The target is the bacterial protein EBSC. Its binding site consists mostly of loops, with contributions from strands and helices, and mixes positively charged side chains with hydrophobic ones.

Target sequence: MSVEKVREYLKQFNKENDIKEMDESTATVELAALALDTEEARIAKSLSFYNGDGAMVIVVAGDAKIDNRKFKDYFGFKARMLSPEDTKKFTGHEVGGVCPFALPDNVKVYLDVSMKRFETMFPACGSGNSAIELTLDELEETSKSNTWIDVCKNW

Starting design, a 71-residue minibinder: SLKGRLERLLKEDTRRFFIVLAELYLERFGAENPDAQEAFKQIGLVLRGEYTADDQADIGDILIDNFFAND

Co-folded model of the target and the binder:
Amino acid sequence: MSVEKVREYLKQFNKENDIKEMDESTATVELAALALDTEEARIAKSLSFYNGDGAMVIVVAGDAKIDNRKFKDYFGFKARMLSPEDTKKFTGHEVGGVCPFALPDNVKVYLDVSMKRFETMFPACGSGNSAIELTLDELEETSKSNTWIDVCKNW
Amino acid sequence: SLKGRLERLLKEDTRRFFIVLAELYLERFGAENPDAQEAFKQIGLVLRGEYTADDQADIGDILIDNFFAND
């Protein structure tokens, strides 16, 4: 997946011109926070997991970690992150560029309450050097999800 | 604690952490245990450099939690 495909996807929300493409890497939370001059907690990281024969994406604050107990209580199974091969296969995104945008329809997106501490968050946009600043309402709209869950710790 | 020491090792020396964790999974659960087999597969992918540093940290934390969960 490329930033160009995410840009095309974001046109339906009039957000295609809000993508920030940088010379610096944003492929990790630390690098993204430095490049965007913000705190790590405001970076929205997108974690991909197996869900039966397919996949799902959970978007969480950059300082949050999956709590396996909360995860299992909510989903009924243990968290297993996608392999790099299955990340590309199921989400269309490469490792380092996973985001909640331009996902296949069968990949469900969940939003973690760790992000509700902030008015805006910075998810990636399909590459290791792109991000966008979105309010939580805009994130719901662009990710096509209004399912908020509480499956993280350390935030 | 062992858990706390593993969490520190993950931050300080990620490659060594995954090697140590694979040995712990083997010792506690045995080579044929399905959860250990899944852990070995993920650790192998990490050690081949196929994940980002963030993904490695997230996988490490998940595998630590699974190691102590006593399912």
């Amino acid at each position: 997946m490329s930033v160009e495909k995410v840009r095309e996807y974001l046109k339906q929300f009039n957000k295609e011109n809000d993508i920030k493409e940088m010379d610096e890497s944003t492929a990790t939370v630390e690098l993204a926070a430095l490049a965007l001059d913000t705190e790590e907690a405001r970076i929205a990281k997108s974690l991909s997991f197996y869900n039966g024969d397919g996949a799902m994406v959970i978007v969480v604050a950059g300082d949050a970690k999956i709590d396996n107990r909360k995860f299992k209580d909510y989903f009924g199974f243990k968290a297993r992150m996608l392999s790099p091969e299955d990340t590309k296969k199921f989400t269309g995104h490469e490792v380092g560029g996973v985001c909640p945008f331009a996902l296949p329809d069968n990949v469900k997106v969940y939003l973690d309450v760790s992000m509700k501490r902030f008015e805006t968050m910075f998810p990636a946009c399909g590459s290791g050097n792109s991000a966008i600043e979105l309010t939580l309402d805009e994130l719901e709209e662009t990710s096509k999800s209004n399912t908020w869950i509480d499956v993280c710790k350390n935030w | 604690s062992l858990k706390g020491r593993l969490e520190r090792l993950l931050k300080e020396d990620t490659r060594r952490f995954f090697i140590v964790l694979a040995e712990l999974y083997l010792e506690r659960f045995g080579a044929e245990n399905p959860d250990a087999q899944e852990a070995f597969k993920q650790i192998g992918l990490v050690l081949r450099g196929e994940y980002t540093a963030d993904d490695q940290a997230d996988i490490g934390d998940i595998l630590i939690d699974n190691f102590f969960a006593n399912d």

The binder meets the site with helix 3, helix 4 and the loop between them. Several of its side chains gather around target M81, while acidic residues pair with nearby target lysines and an arginine. All structures and outcomes described here are computed predictions, unverified by experiment. Each design edits the best binder so far, called the incumbent, and is compared with it.

## Design 1

Predicted affinity after Y51->I + I62->L is greatly reduced. In the incumbent, loop residue Y51 hydrogen-bonds to the backbone of target L82 and rests against P84, while I62 in helix 4 contacts target N68 and M81. The variant cannot be placed reliably on the target, so its contacts are unknown and neither edit can be singled out.

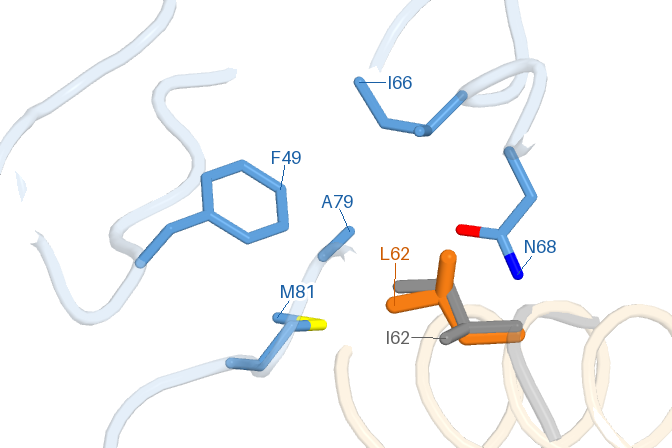
I62->L near target N68 and M81, with the old side chain gray, the new one orange and target residues blue. Only one of the repeated predictions is pictured each time, with dashes for its possible hydrogen bonds; the text counts only contacts that most of the models share.

## Design 2

Y51->F is a probable impairment to modelled binding. Phenylalanine keeps a ring against target P84 and also touches S83, but lacks the hydroxyl that bonds to the L82 backbone. Since the side chains differ only by that hydroxyl, the hydrogen bond appears to matter.

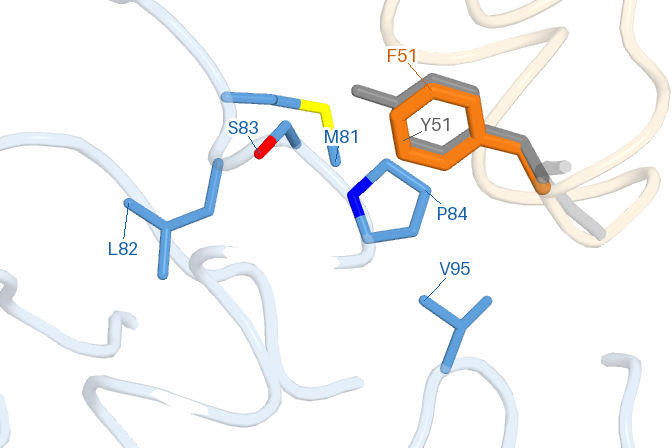
Y51->F beside target L82, S83 and P84.

## Design 3

The D65->T variant is predicted to bind worse. D65, in helix 4, lies against target N68 and forms a salt bridge with K153. Threonine adds a hydrogen bond to N68 but gives up the bridge, and binder D61 loses its own with target K65. The new bond apparently does not cover these losses.

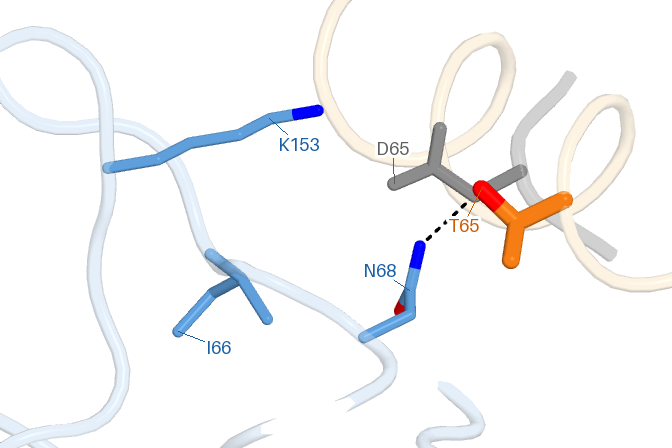
D65->T beside target N68 and K153.

## Design 4

The D35->E + Y51->T variant is expected to bind far less tightly than the incumbent. The edits lengthen the helix 3 acid that pairs with target K78 and remove the tyrosine that reaches target L82 and P84. No dependable bound structure emerges. Design 2 casts suspicion on losing the tyrosine, although E35 may contribute.

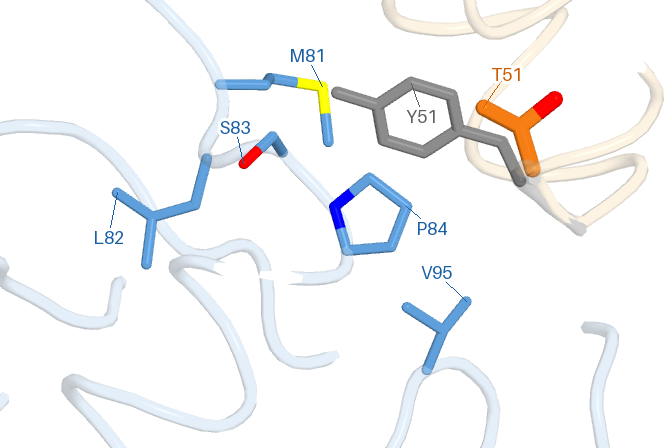
Y51->T near target L82, S83 and P84.

## Design 5

Computed affinity after Y51->N is reduced. Asparagine still touches target P84 but makes no bond to the L82 backbone, and binder L45 loses contact with target S83. Polarity alone seems insufficient without tyrosine's reach.

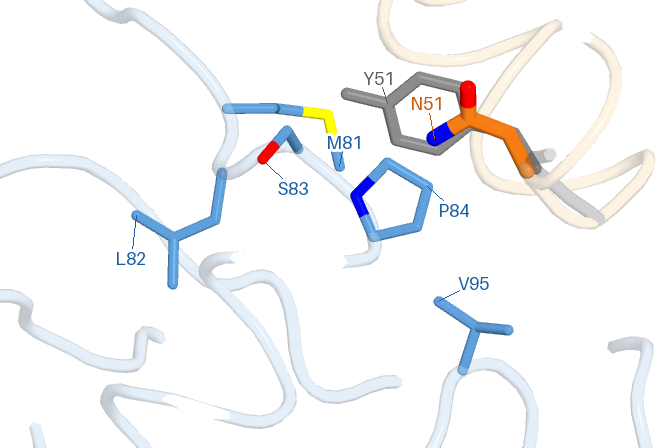
Y51->N alongside target L82, S83 and P84.

## Design 6

Q42->W + D61->Y probably impairs binding in the model. In helix 3, W42 spreads over target Y50, M81, L82 and S83, but forfeits glutamine's hydrogen bond to the M81 backbone. In helix 4, Y61 stays against target K65 without aspartate's salt bridge. Wider contact may not repay the lost polar interactions, though the two edits cannot be separated.

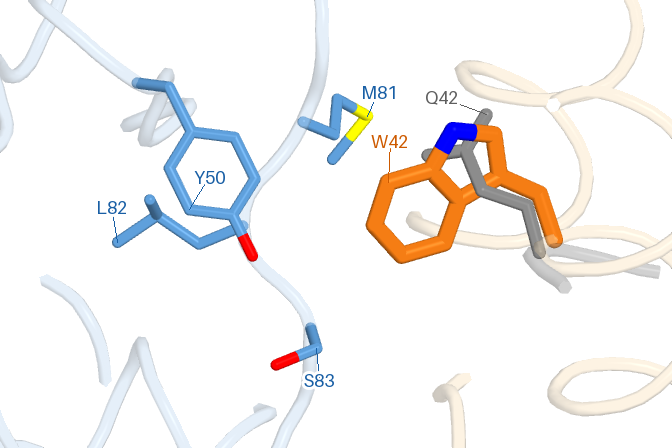
Q42->W with target Y50, M81, L82 and S83.

## Design 7

The D65->L variant is predicted to bind much worse. Leucine keeps the contact with target N68 but cannot pair with K153. It also lacks the hydrogen bond that threonine makes to N68, which may explain the larger penalty.

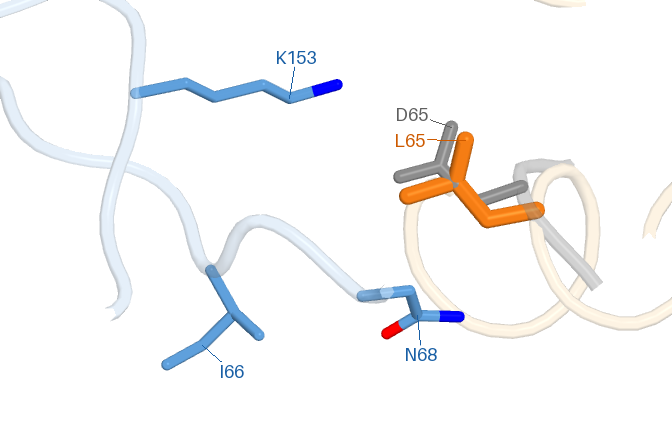
D65->L beside target N68 and K153.

## Design 8

Taken alone, D55->M is expected to loosen binding relative to the incumbent. This helix 4 position keeps its contact with target M81 and now reaches V95 too. Methionine looks suited to such hydrophobic neighbours, so the contacts do not explain the result.

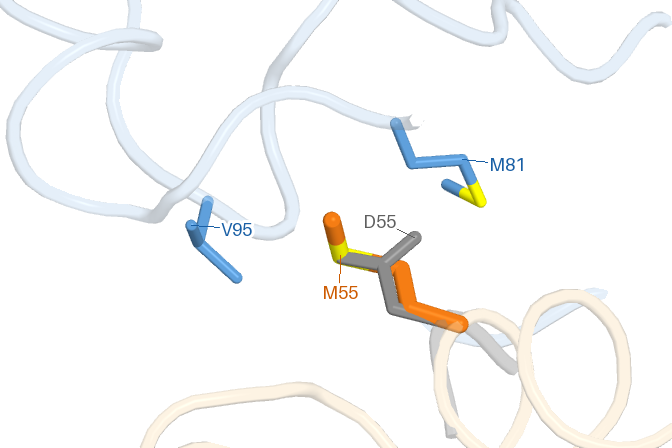
D55->M near target M81 and V95.

## Design 9

Predicted affinity after L45->W is improved. From helix 3, leucine touches only target S83, whereas tryptophan covers both S83 and P84. Binder D54 also gains contact with target V29, but does so in several poorer designs as well. The likelier cause is the broad aromatic face, a good partner for a proline ring. This design becomes the incumbent.

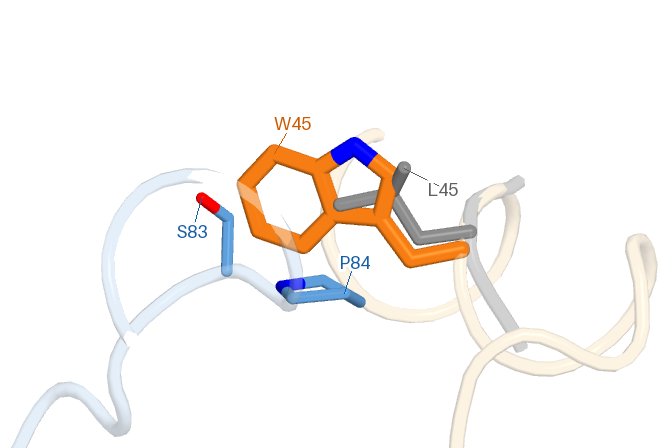
L45->W beside target S83 and P84.

## Design 10

I62->M + D65->Q is a probable improvement in modelled binding. Flexible M62 keeps isoleucine's contacts with target I66 and M81 and its backbone bond to N68, and now also fits against F49 and N68. Q65 exchanges the salt bridge with target K153 for hydrogen bonds to the I66 and N68 backbone. Meanwhile binder D61 switches its salt bridge from target K65 to K153, perhaps offsetting that loss. Either edit could drive the gain, and both are carried forward.

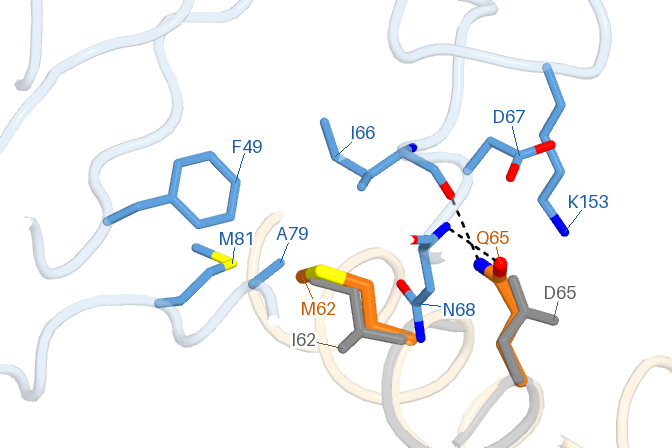
I62->M + D65->Q among target F49, I66, N68, M81 and K153.

## Design 11

The W45->F + A57->D + N66->D variant is predicted to bind about as well as the incumbent. F45 still covers target S83 and P84, suggesting that a smaller ring can serve. In helix 4, position 57 only grazes target K65 before and after, while D66 retains the hydrogen bond to target N68 and adds contact with K78. Opposing effects could cancel here, and none of the edits is kept.

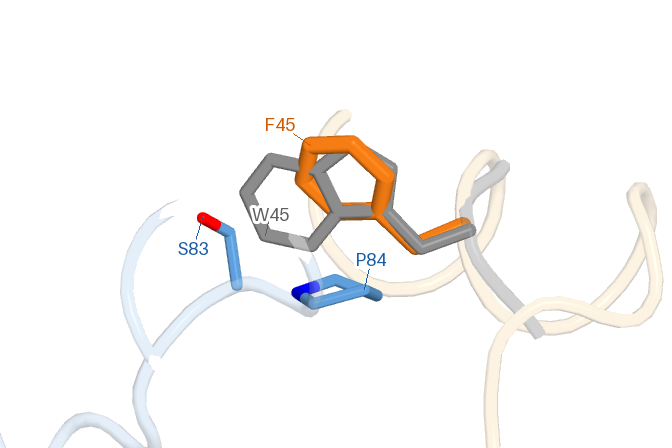
W45->F beside target S83 and P84.

## Design 12

The Y25->I + Q42->Y + D58->Q variant is expected to bind more tightly than the incumbent. In helix 4, Q58 gives up salt bridges with target K45 and K65, but settles among L47, K65, I66 and M81 and bonds to the I66 backbone. A neutral amide is generally easier to bury than a charge, which may help here.

Q42 has no persistent contact in the incumbent, whereas Y42 lies against target M81 and bonds to its backbone. Position 25, in helix 2, makes no lasting target contact in either form. The individual contributions are unresolved, and all three edits pass into the new incumbent.

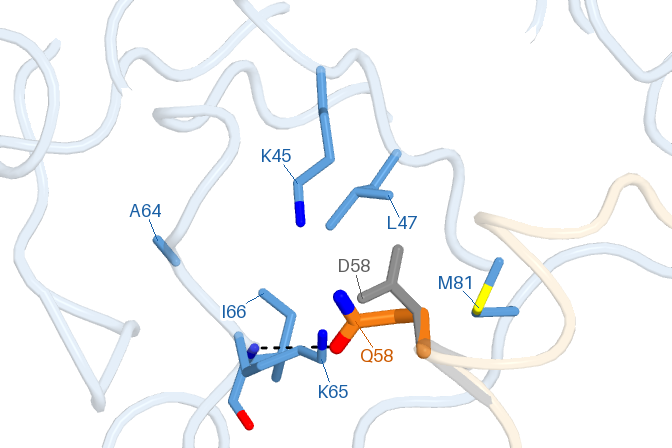
D58->Q among target K45, L47, K65, I66 and M81.

## Design 13

Computed affinity after Y42->A + W45->Y + Q65->E is reduced. A42 loses hold of target M81, while Y45 preserves the contacts with target S83 and P84. E65 gains a salt bridge with target K153, but loses the I66 backbone bond and sits near the like charge of D67. Binder positions 42 and 65 are therefore both plausible causes.

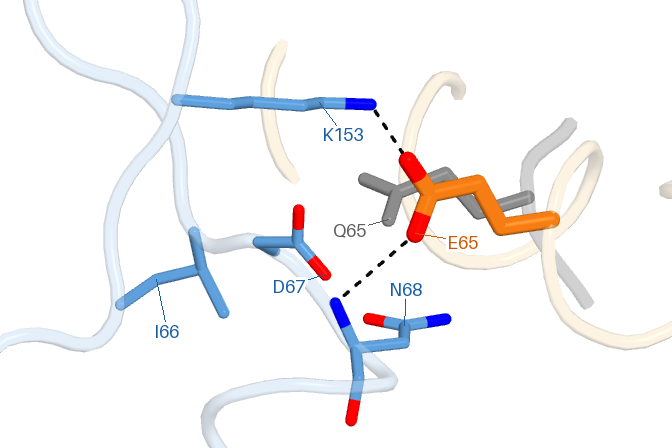
Q65->E near target I66, D67, N68 and K153.

## Design 14

Y42->Q + Y51->M + Q65->Y probably impairs modelled binding severely. The three positions lose their hydrogen bonds to the target backbone, at M81, at L82, and at I66 and N68 respectively. Binder D35 and E38 also lose their salt bridges with target K78. M51 still touches target P84 and Y65 lies against target N68 and R69, but such contact seems a poor substitute.

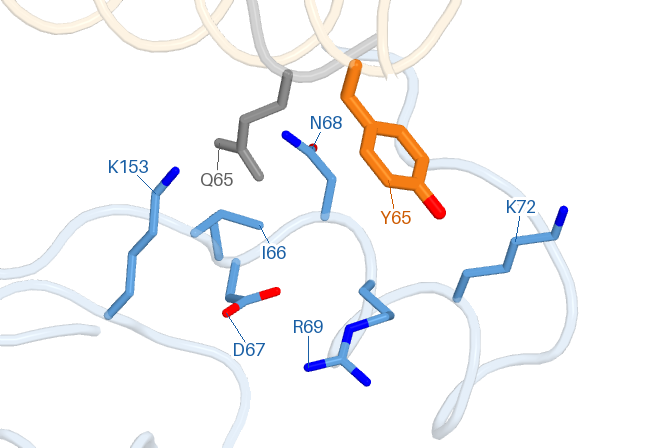
Q65->Y near target I66, N68 and R69.

## Design 15

The Q65->K variant is predicted to bind worse. Lysine only brushes target N68 and makes neither of glutamine's backbone bonds, and its charge may be unwelcome near target K153. The disturbance extends along helix 4, where Q58 loses contact with target L47 and K65, and M62 with target F49.

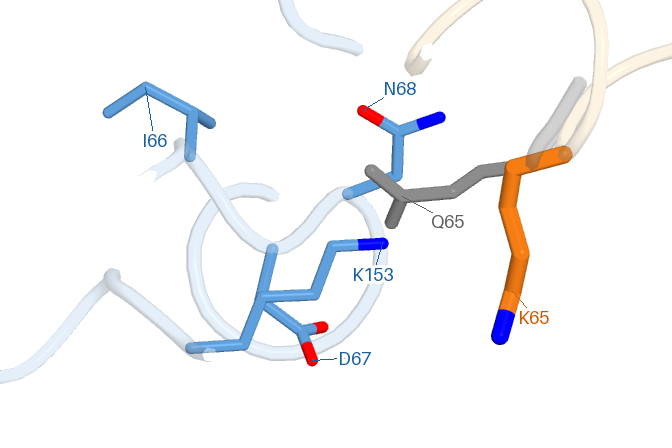
Q65->K near target I66, N68 and K153.

## Design 16

The E38->D + N66->D variant is expected to bind about as tightly as the incumbent. In helix 3, the shorter D38 keeps a salt bridge with target R80 but loses the one with K78. D66 forms a bridge to that same lysine while still bonding to target N68, so the changes may balance. The incumbent stands.

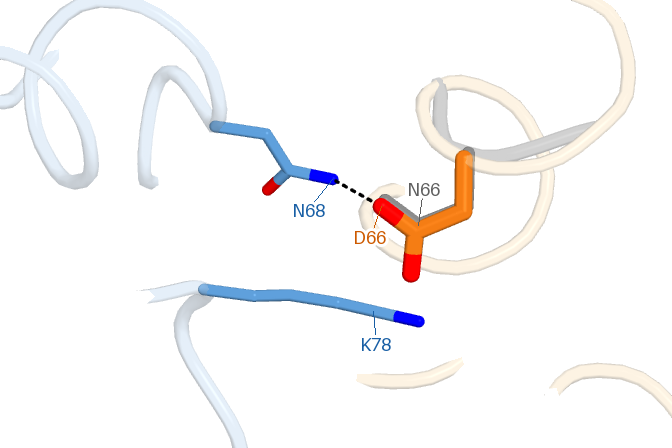
N66->D beside target N68 and K78.

## What the predictions favor

The best design overall is design 12, predicted to bind far better than the start. It carries Y25->I + Q42->Y + L45->W + D58->Q + I62->M + D65->Q.

Final sequence: SLKGRLERLLKEDTRRFFIVLAELILERFGAENPDAQEAFKYIGWVLRGEYTADDQAQIGDMLIQNFFAND

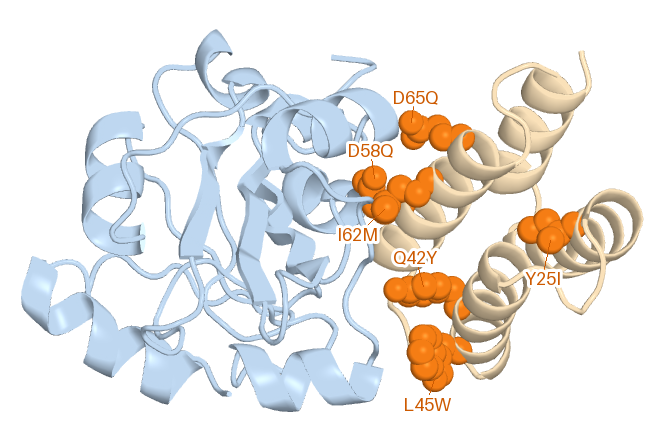
The whole final complex, with the target pale blue, the binder pale orange and side chains that differ from the start as orange spheres.

The predictions favor a binder that surrounds target M81 and hydrogen-bonds to the backbone of the target's loops. On the binder, the clearest preferences are tyrosine at 51, whose hydroxyl reaches target L82, and an aromatic ring at 45 against target S83 and P84. Tyrosine at 42, glutamine at 58 and 65, and flexible, hydrophobic methionine at 62 complete the interface, although their gains are seen only in combination. Acids at 35, 38 and 61 complement target K78, R80 and K153, and positions 38, 57 and 66 appear to tolerate aspartate.

The predictions argue against replacing binder Y51, placing methionine at 55, or putting leucine, threonine or lysine at 65. Added bulk tends to fare poorly when it displaces a hydrogen bond to the target backbone, and the favored side chains add contact while keeping or creating such bonds.